Side-chain replacements in a minibinder designed against an AidA/PixA family protein

The target was an AidA/PixA family protein from Acidobacteriaceae.

Target sequence: MGDDSQDRDLQSKVVQDRHGAPVQSPAAWMLIVIDTDAVMANYPDPSKDQHRPTSISQDKGFLIATGTKVESGQRTGEVRMAAVAGDTVYVSAISGSDNFEDAVLLYGIARIERTQVLSDFDYQNVQQSTVAPNSTLEPLPAQIATHTFEFHQASVIAAGTEGYDMKFALHIRDLNIGQLTLYGYFSWNLKITAQG

Starting binder sequence: DDDDPKLAEIIILVYRSGRSKRIYVRILYFFDPNGNRYRGPMNAIAESDDEVEELFRKFERKGFRRFEIEESDNYRVVVFEKVD

Structure prediction before any mutation:
Amino acid sequence: MGDDSQDRDLQSKVVQDRHGAPVQSPAAWMLIVIDTDAVMANYPDPSKDQHRPTSISQDKGFLIATGTKVESGQRTGEVRMAAVAGDTVYVSAISGSDNFEDAVLLYGIARIERTQVLSDFDYQNVQQSTVAPNSTLEPLPAQIATHTFEFHQASVIAAGTEGYDMKFALHIRDLNIGQLTLYGYFSWNLKITAQG
Amino acid sequence: DDDDPKLAEIIILVYRSGRSKRIYVRILYFFDPNGNRYRGPMNAIAESDDEVEELFRKFERKGFRRFEIEESDNYRVVVFEKVD
């Protein structure tokens, strides 16, 4: 009898949308918003070496977290969650324009201290049906559309606090021709606390 | 009746670009924790703060209560929660 993996979808109740696709709700989805104007203004000669990103201060970004009742704390760079072992967390990063103008790519997540609160993060790129606005400034009634989601996923393995360097690339869009050009590589610190 | 998803929480990021001077509006949709939770990114370009405020009032008329969780010169993060 070999190493049989259990079907964990059968052990949890999966809520489906009206199109029948499975919908997974992480315990937290941490969305990092980078203030790219402030980054460019304060770091005019950033690293072009992805292995040595330029460290930026915490006030150059902030969090929007869902899946818990935690308000984002841009000034602290900290998130606290009521999450227990086995719960899933997602991390994504965007510019203020959601990458429509200048673009942010979270390309690495490195532990500052080695602890065992979260597993290693794995990059995910998945298509899933989701709620979409009916139109830009007339969003209701909402419609269902398929979108591609990009995020880094980890599991909670113990209660505690971990600190991370969130490594991102910033590309600047030329406002005339639309071409993106690498501006630099950066790191932004995030602390994550699981209380569970 | 339409089979609309139930929305319990809506998060809106408003960003004024220093480079383009455009106002970007990103609407996130969330619903009831014992149902689906969606993150549905959509960018819109508003022509004025009045257009952004009118959008906010539309959610309030639908029974959401507004509160701001971040505000600076360049961005606002506004949460709308369904009120009973």

All structures and effects were computed, so a prediction rather than an assay decided each outcome.

Design 1 introduced Tyr38→Ile + Leu55→Asn into the starting binder, the initial baseline. Tyr38 had rested on target Val131, and helical Leu55 on target Leu137 and Pro139. The design was a far poorer predicted binder. Neither new residue kept a stable contact, the binder moved, and its Lys58 lost a hydrogen bond to the target Leu137 backbone. Reduced cover of these nonpolar residues was a likely cause.

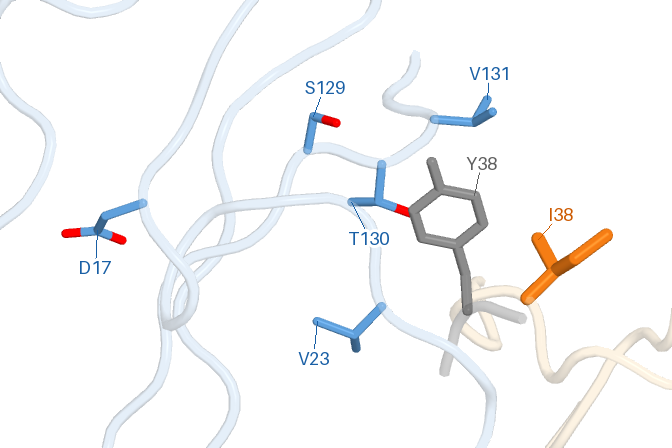
Tyr38→Ile near target Val23 and Val131, with the old side chain gray, the new one orange and target residues blue. These views use one predicted model apiece and draw its polar contacts as dashes; some don't hold up in repeat predictions, and the text doesn't count them.

Design 2 carried Tyr24→Met + Leu28→Val. Tyr24 had lain against target Ser97, Phe100 and Glu101, hydrogen-bonding to the glutamate, while Leu28 only grazed target Leu31 and Ile64. Binding was predicted to be much weaker. In an altered pose, Val28 met target Leu31 and Met24 kept the tyrosine's neighbors but not its hydrogen bond. Binder Arg19 also lost its salt bridge to target Glu101, suggesting that polar contacts there mattered.

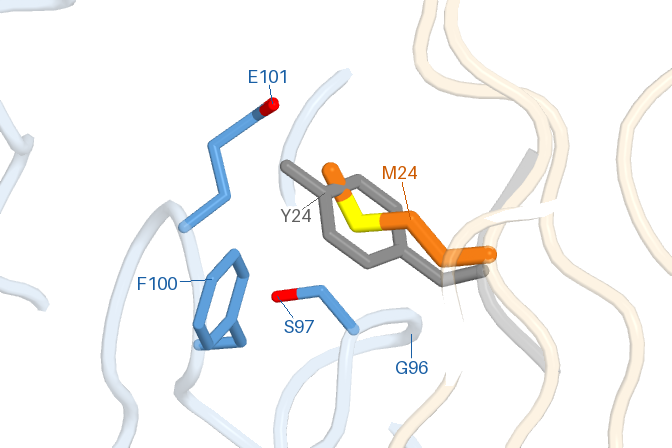
Tyr24→Met with target Ser97, Phe100 and Glu101.

Design 3 combined Tyr29→Glu + Asn36→Ser. Tyr29 had touched target Val131 and Pro133, and Asn36 had no consistent partner. Predicted binding was essentially unchanged, and the baseline stood. The binder repositioned and Glu29 hydrogen-bonded to target Thr66, perhaps offsetting the lost aromatic packing. Ser36 remained unengaged.

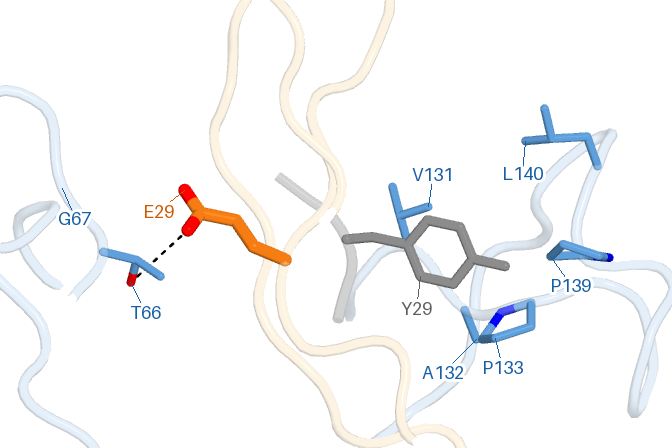
Tyr29→Glu with target Thr66, Val131 and Pro133.

In design 4, the replacements were Phe59→Tyr + Glu70→Gln. Helical Phe59 had sat against target Pro139 and Leu140, whereas Glu70 made no lasting contact. The model judged this design less likely to bind. Gln70 hydrogen-bonded to target Arg75, but the pose changed and Tyr59 left the interface. The added hydroxyl may have suited the nonpolar patch poorly.

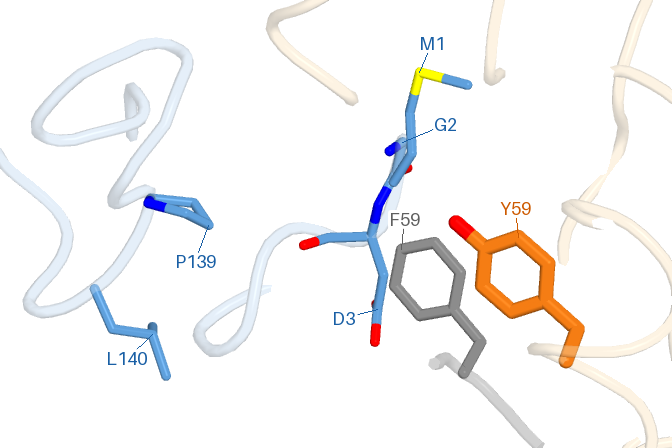
Phe59→Tyr with target Pro139 and Leu140.

Design 5 paired Arg19→Met + Ile69→Leu. From a binder loop, Arg19 had formed salt bridges with target Glu101 and Asp102, hydrogen-bonded to the target Arg173 backbone and lain along target Met40 and Leu175. Ile69 had no regular partner. The result was expected to be a much weaker binder. Leu69 gained a backbone hydrogen bond to target Arg75, but Met19 only skimmed the acidic site, where a neutral side chain probably could not replace arginine's charge and hydrogen-bond donors.

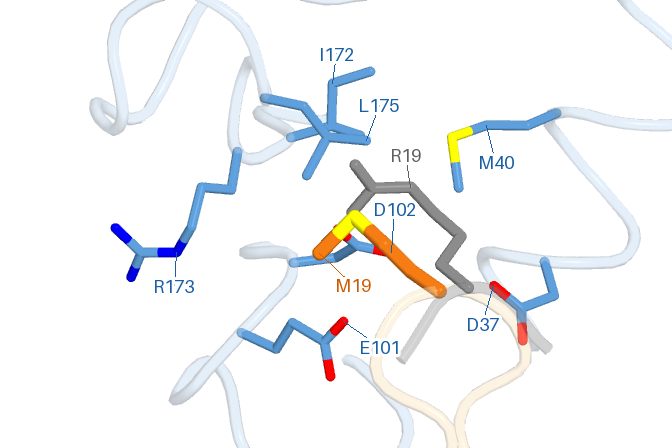
Arg19→Met with target Glu101, Asp102, Arg173 and Leu175.

Design 6 contained Arg22→Tyr + Asn36→Ser. Arg22 had only brushed target Phe100, and Asn36 had no firm contact. It was predicted to bind far worse. No reliable placement emerged, and the sparse original contacts did not explain the drop. Because Ser36 had been tolerated in design 3, position 22 was the likelier source.

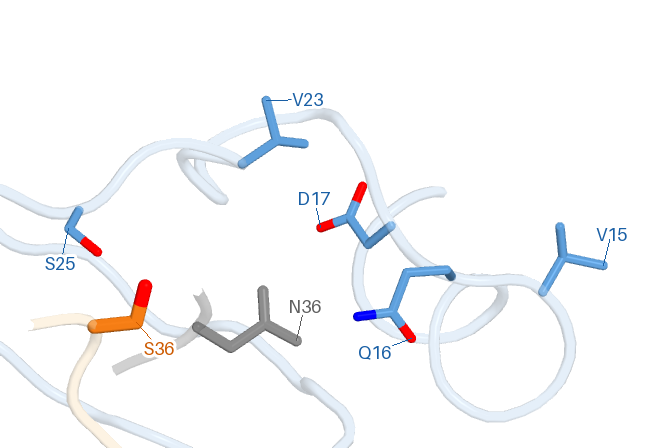
Asn36→Ser near target Val23 and Ser25.

Design 7 tested Arg19→Ile + Val77→Ser. Arg19 had bridged target Glu101 and Asp102, and Val77 had contacted target Phe62 and Ile64. By the model, binding became much less likely. The binder could not be placed with confidence. Losing the salt bridges, putting a polar serine against a hydrophobic surface, or both could have been responsible.

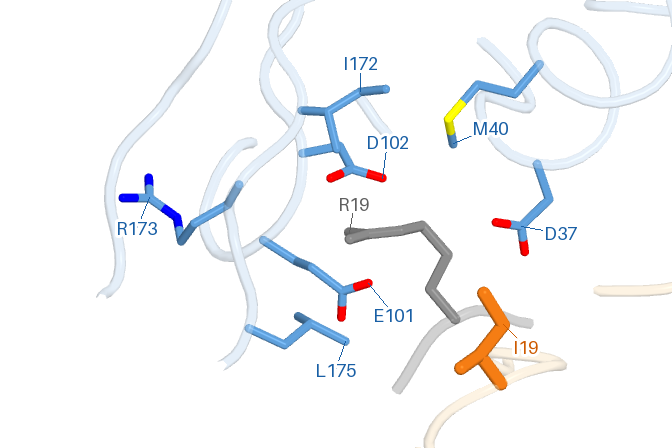
Arg19→Ile, overlaid on the baseline pose, with target Glu101, Asp102 and Leu175.

Design 8 brought together Asp4→Tyr + Arg19→Met. Asp4 had been at the margin of target Pro141 and Ala142, and Arg19 at the acidic site. This was a much poorer predicted binder, with no dependable pose. Arg19 was never replaced alone, but large losses alongside different partner replacements pointed to it as an anchor.

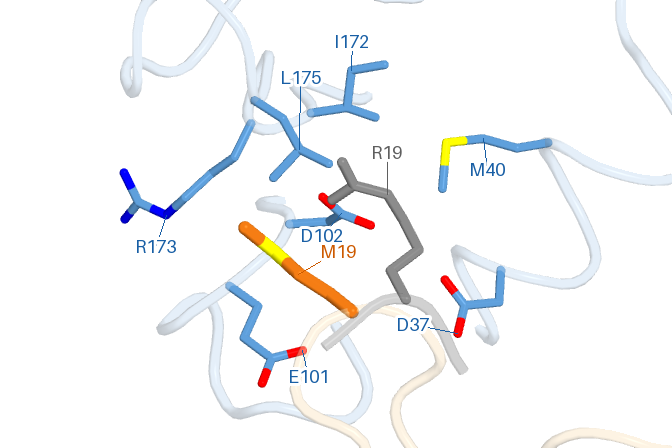
Arg19→Met with target Met40, Glu101 and Asp102.

Design 9 made the adjacent replacements Asn74→Arg + Tyr75→Phe. Loop residue Asn74 had scarcely reached target Asp35 and Asp37, and Tyr75, on the following strand, had leaned on target Asp35 and Phe62. The design was predicted to bind more tightly and became the baseline. Arg74 formed a salt bridge with target Asp35 and lay against Asp37, while Phe75 added contacts with target Val33 and Gly96. Complementary charge and a better nonpolar fit could each have contributed.

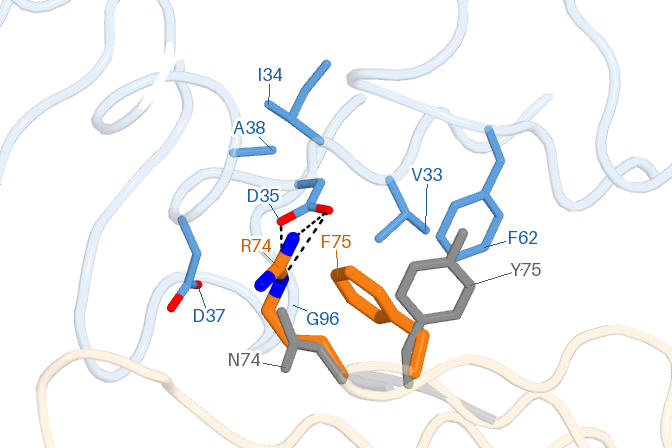
Asn74→Arg + Tyr75→Phe with target Val33, Asp35, Asp37, Phe62 and Gly96.

Design 10 added Phe31→Trp + Lys62→Gln to the new baseline, in which Phe31 touched target Thr66 and Lys62 touched target Leu140. It was expected to bind about as well and was not kept. Trp31 found no stable partner, whereas Gln62 stayed on target Leu140 and hydrogen-bonded to its backbone. The loss and gain may have balanced.

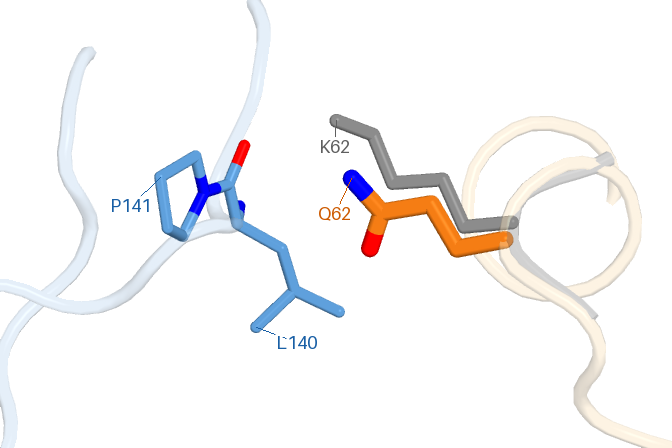
Lys62→Gln with target Leu140 and Pro141.

Design 11 carried Tyr24→Lys + Asn36→Trp. Tyr24 had covered target Ser97 and Phe100 and hydrogen-bonded to target Glu101, while Asn36 lightly touched target Val23 and Ser25. Weaker binding was predicted. Trp36 made no lasting contact. Lys24 formed a salt bridge with target Glu101 but left Ser97 and Phe100, and binder Arg19 lost its own bridge to that glutamate. Together with design 2, this suggested that tyrosine supplied both packing and a hydrogen bond without disturbing Arg19.

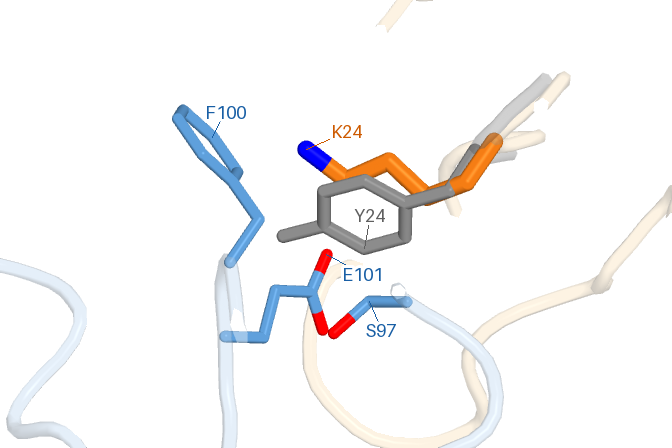
Tyr24→Lys with target Ser97, Phe100 and Glu101.

In design 12, the replacements were Arg39→Lys + Phe75→His. Arg39 had formed a salt bridge with target Asp98 and touched target Phe149, and Phe75 had contacted target Val33, Asp35, Phe62 and Gly96. The design was expected to be a weaker binder. In a shifted pose, Lys39 kept the bridge but left target Phe149, and His75 lost target Val33 and Gly96. The smaller, more polar ring probably filled this site less well.

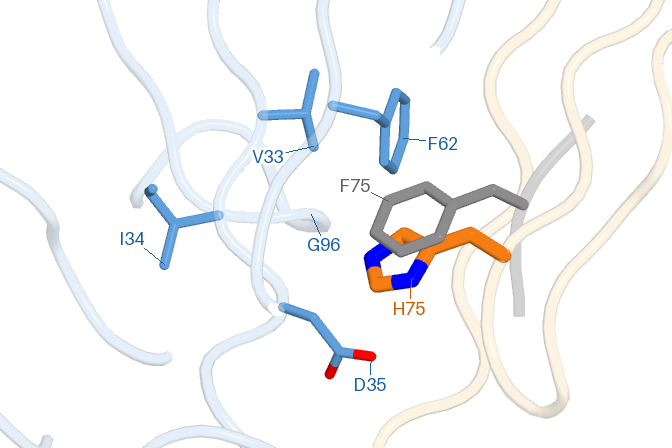
Phe75→His with target Val33, Asp35, Phe62 and Gly96.

Design 13 combined Leu13→Phe + Phe75→Met. Both original residues had contacted target Val33 and Gly96, and Phe75 also target Asp35 and Phe62. The model predicted worse binding. The binder moved, with Phe13 reaching target Val33, Ile64 and Ile94 and Met75 retaining only target Phe62. Extra bulk at position 13 apparently did not make up for the missing ring at 75, although either replacement could have been unfavorable.

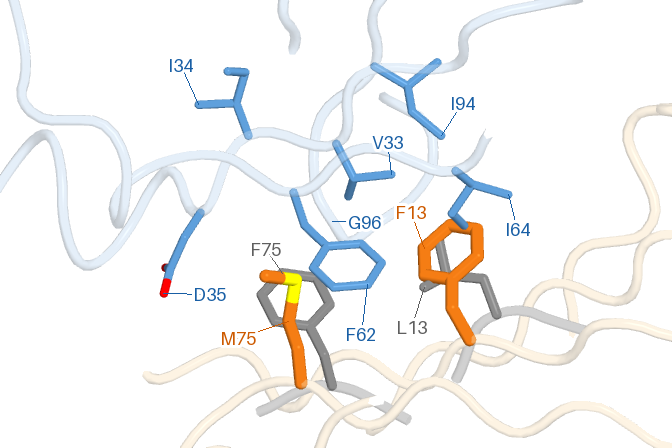
Leu13→Phe + Phe75→Met with target Val33, Phe62, Ile64 and Ile94.

Design 14 introduced Pro33→Tyr + Asn36→Glu. Pro33, in a binder strand, had no consistent target contact, and Asn36 only grazed target Val23 and Ser25. This was a better predicted binder and was adopted as the baseline. Tyr33 settled on target Val131 and Glu36 against target Gln24. As the pose adjusted, binder Leu7 reached target Leu140, and binder Leu13 exchanged target Gly96 for Phe62 and Ile64. Broader packing was a plausible reason, and removing a proline may also have favored the strand.

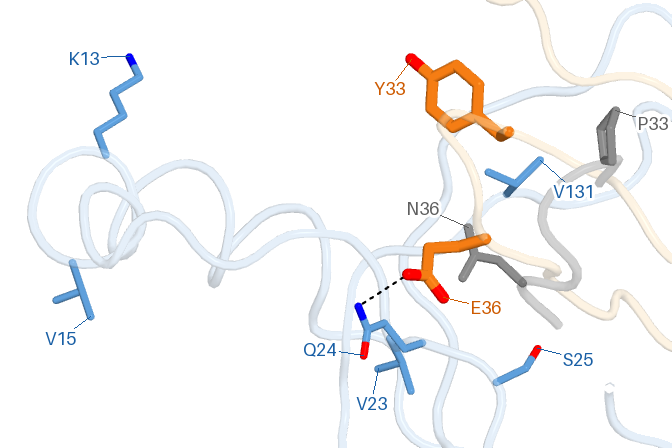
Pro33→Tyr + Asn36→Glu with target Val23, Gln24, Ser25 and Val131.

Design 15 tested Gly18→Glu + Glu70→Gln. The Gly18 backbone had hydrogen-bonded to target Asp37, and Glu70 now lay against target Arg75. Predicted binding stayed about level, leaving the baseline in place. Glu18 kept the backbone bond but brought a like charge close to the aspartate, while Gln70 made a backbone hydrogen bond to target Arg75. Any repulsion was presumably small or offset.

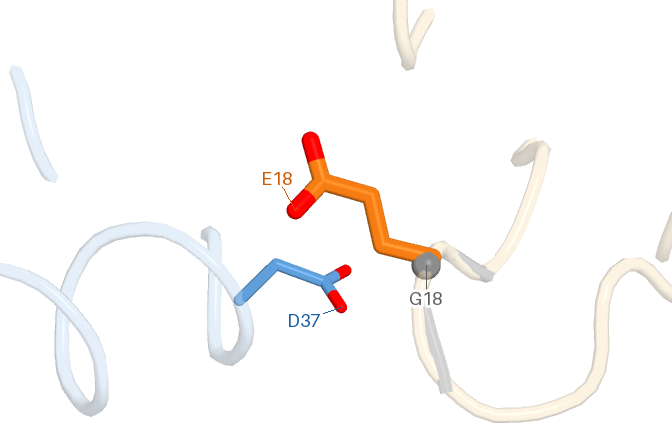
Gly18→Glu beside target Asp37.

The best overall was design 14, which carried Pro33→Tyr + Asn36→Glu + Asn74→Arg + Tyr75→Phe. It had a confidently modelled interface and was predicted to bind far better than the starting binder.

Final binder sequence: DDDDPKLAEIIILVYRSGRSKRIYVRILYFFDYNGERYRGPMNAIAESDDEVEELFRKFERKGFRRFEIEESDRFRVVVFEKVD

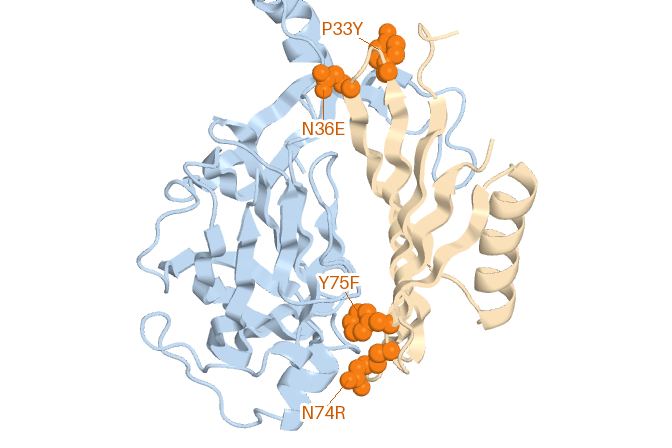
The final complex, with the target pale blue, the binder pale orange and side chains that differ from the start as orange spheres.

Because replacements came in pairs, preferences at single positions remained inferences. The predictions favored positive charge and hydrogen-bond donors against the target's acidic residues: binder Arg19 at target Glu101 and Asp102, Tyr24 at Glu101, and Arg74 at Asp35. They also favored nonpolar cover of target Val33, Phe62 and Ile64 by binder Leu13, Phe75 and Val77, with phenylalanine the preferred residue of those tried at 75. Aromatic side chains at binder positions 33 and 38 suited target Val131.

The predictions disfavored designs that made position 19 neutral, removed the ring at 24, put tyrosine at 22, or placed smaller or polar side chains against the hydrophobic patches. Added polarity at helix positions 55 and 59, which initially faced target Leu137, Pro139 and Leu140, also accompanied weaker predicted binding. Binder positions 18, 29, 31 and 62 appeared more tolerant, and a new hydrogen bond or salt bridge brought no predicted gain when established packing was lost with it.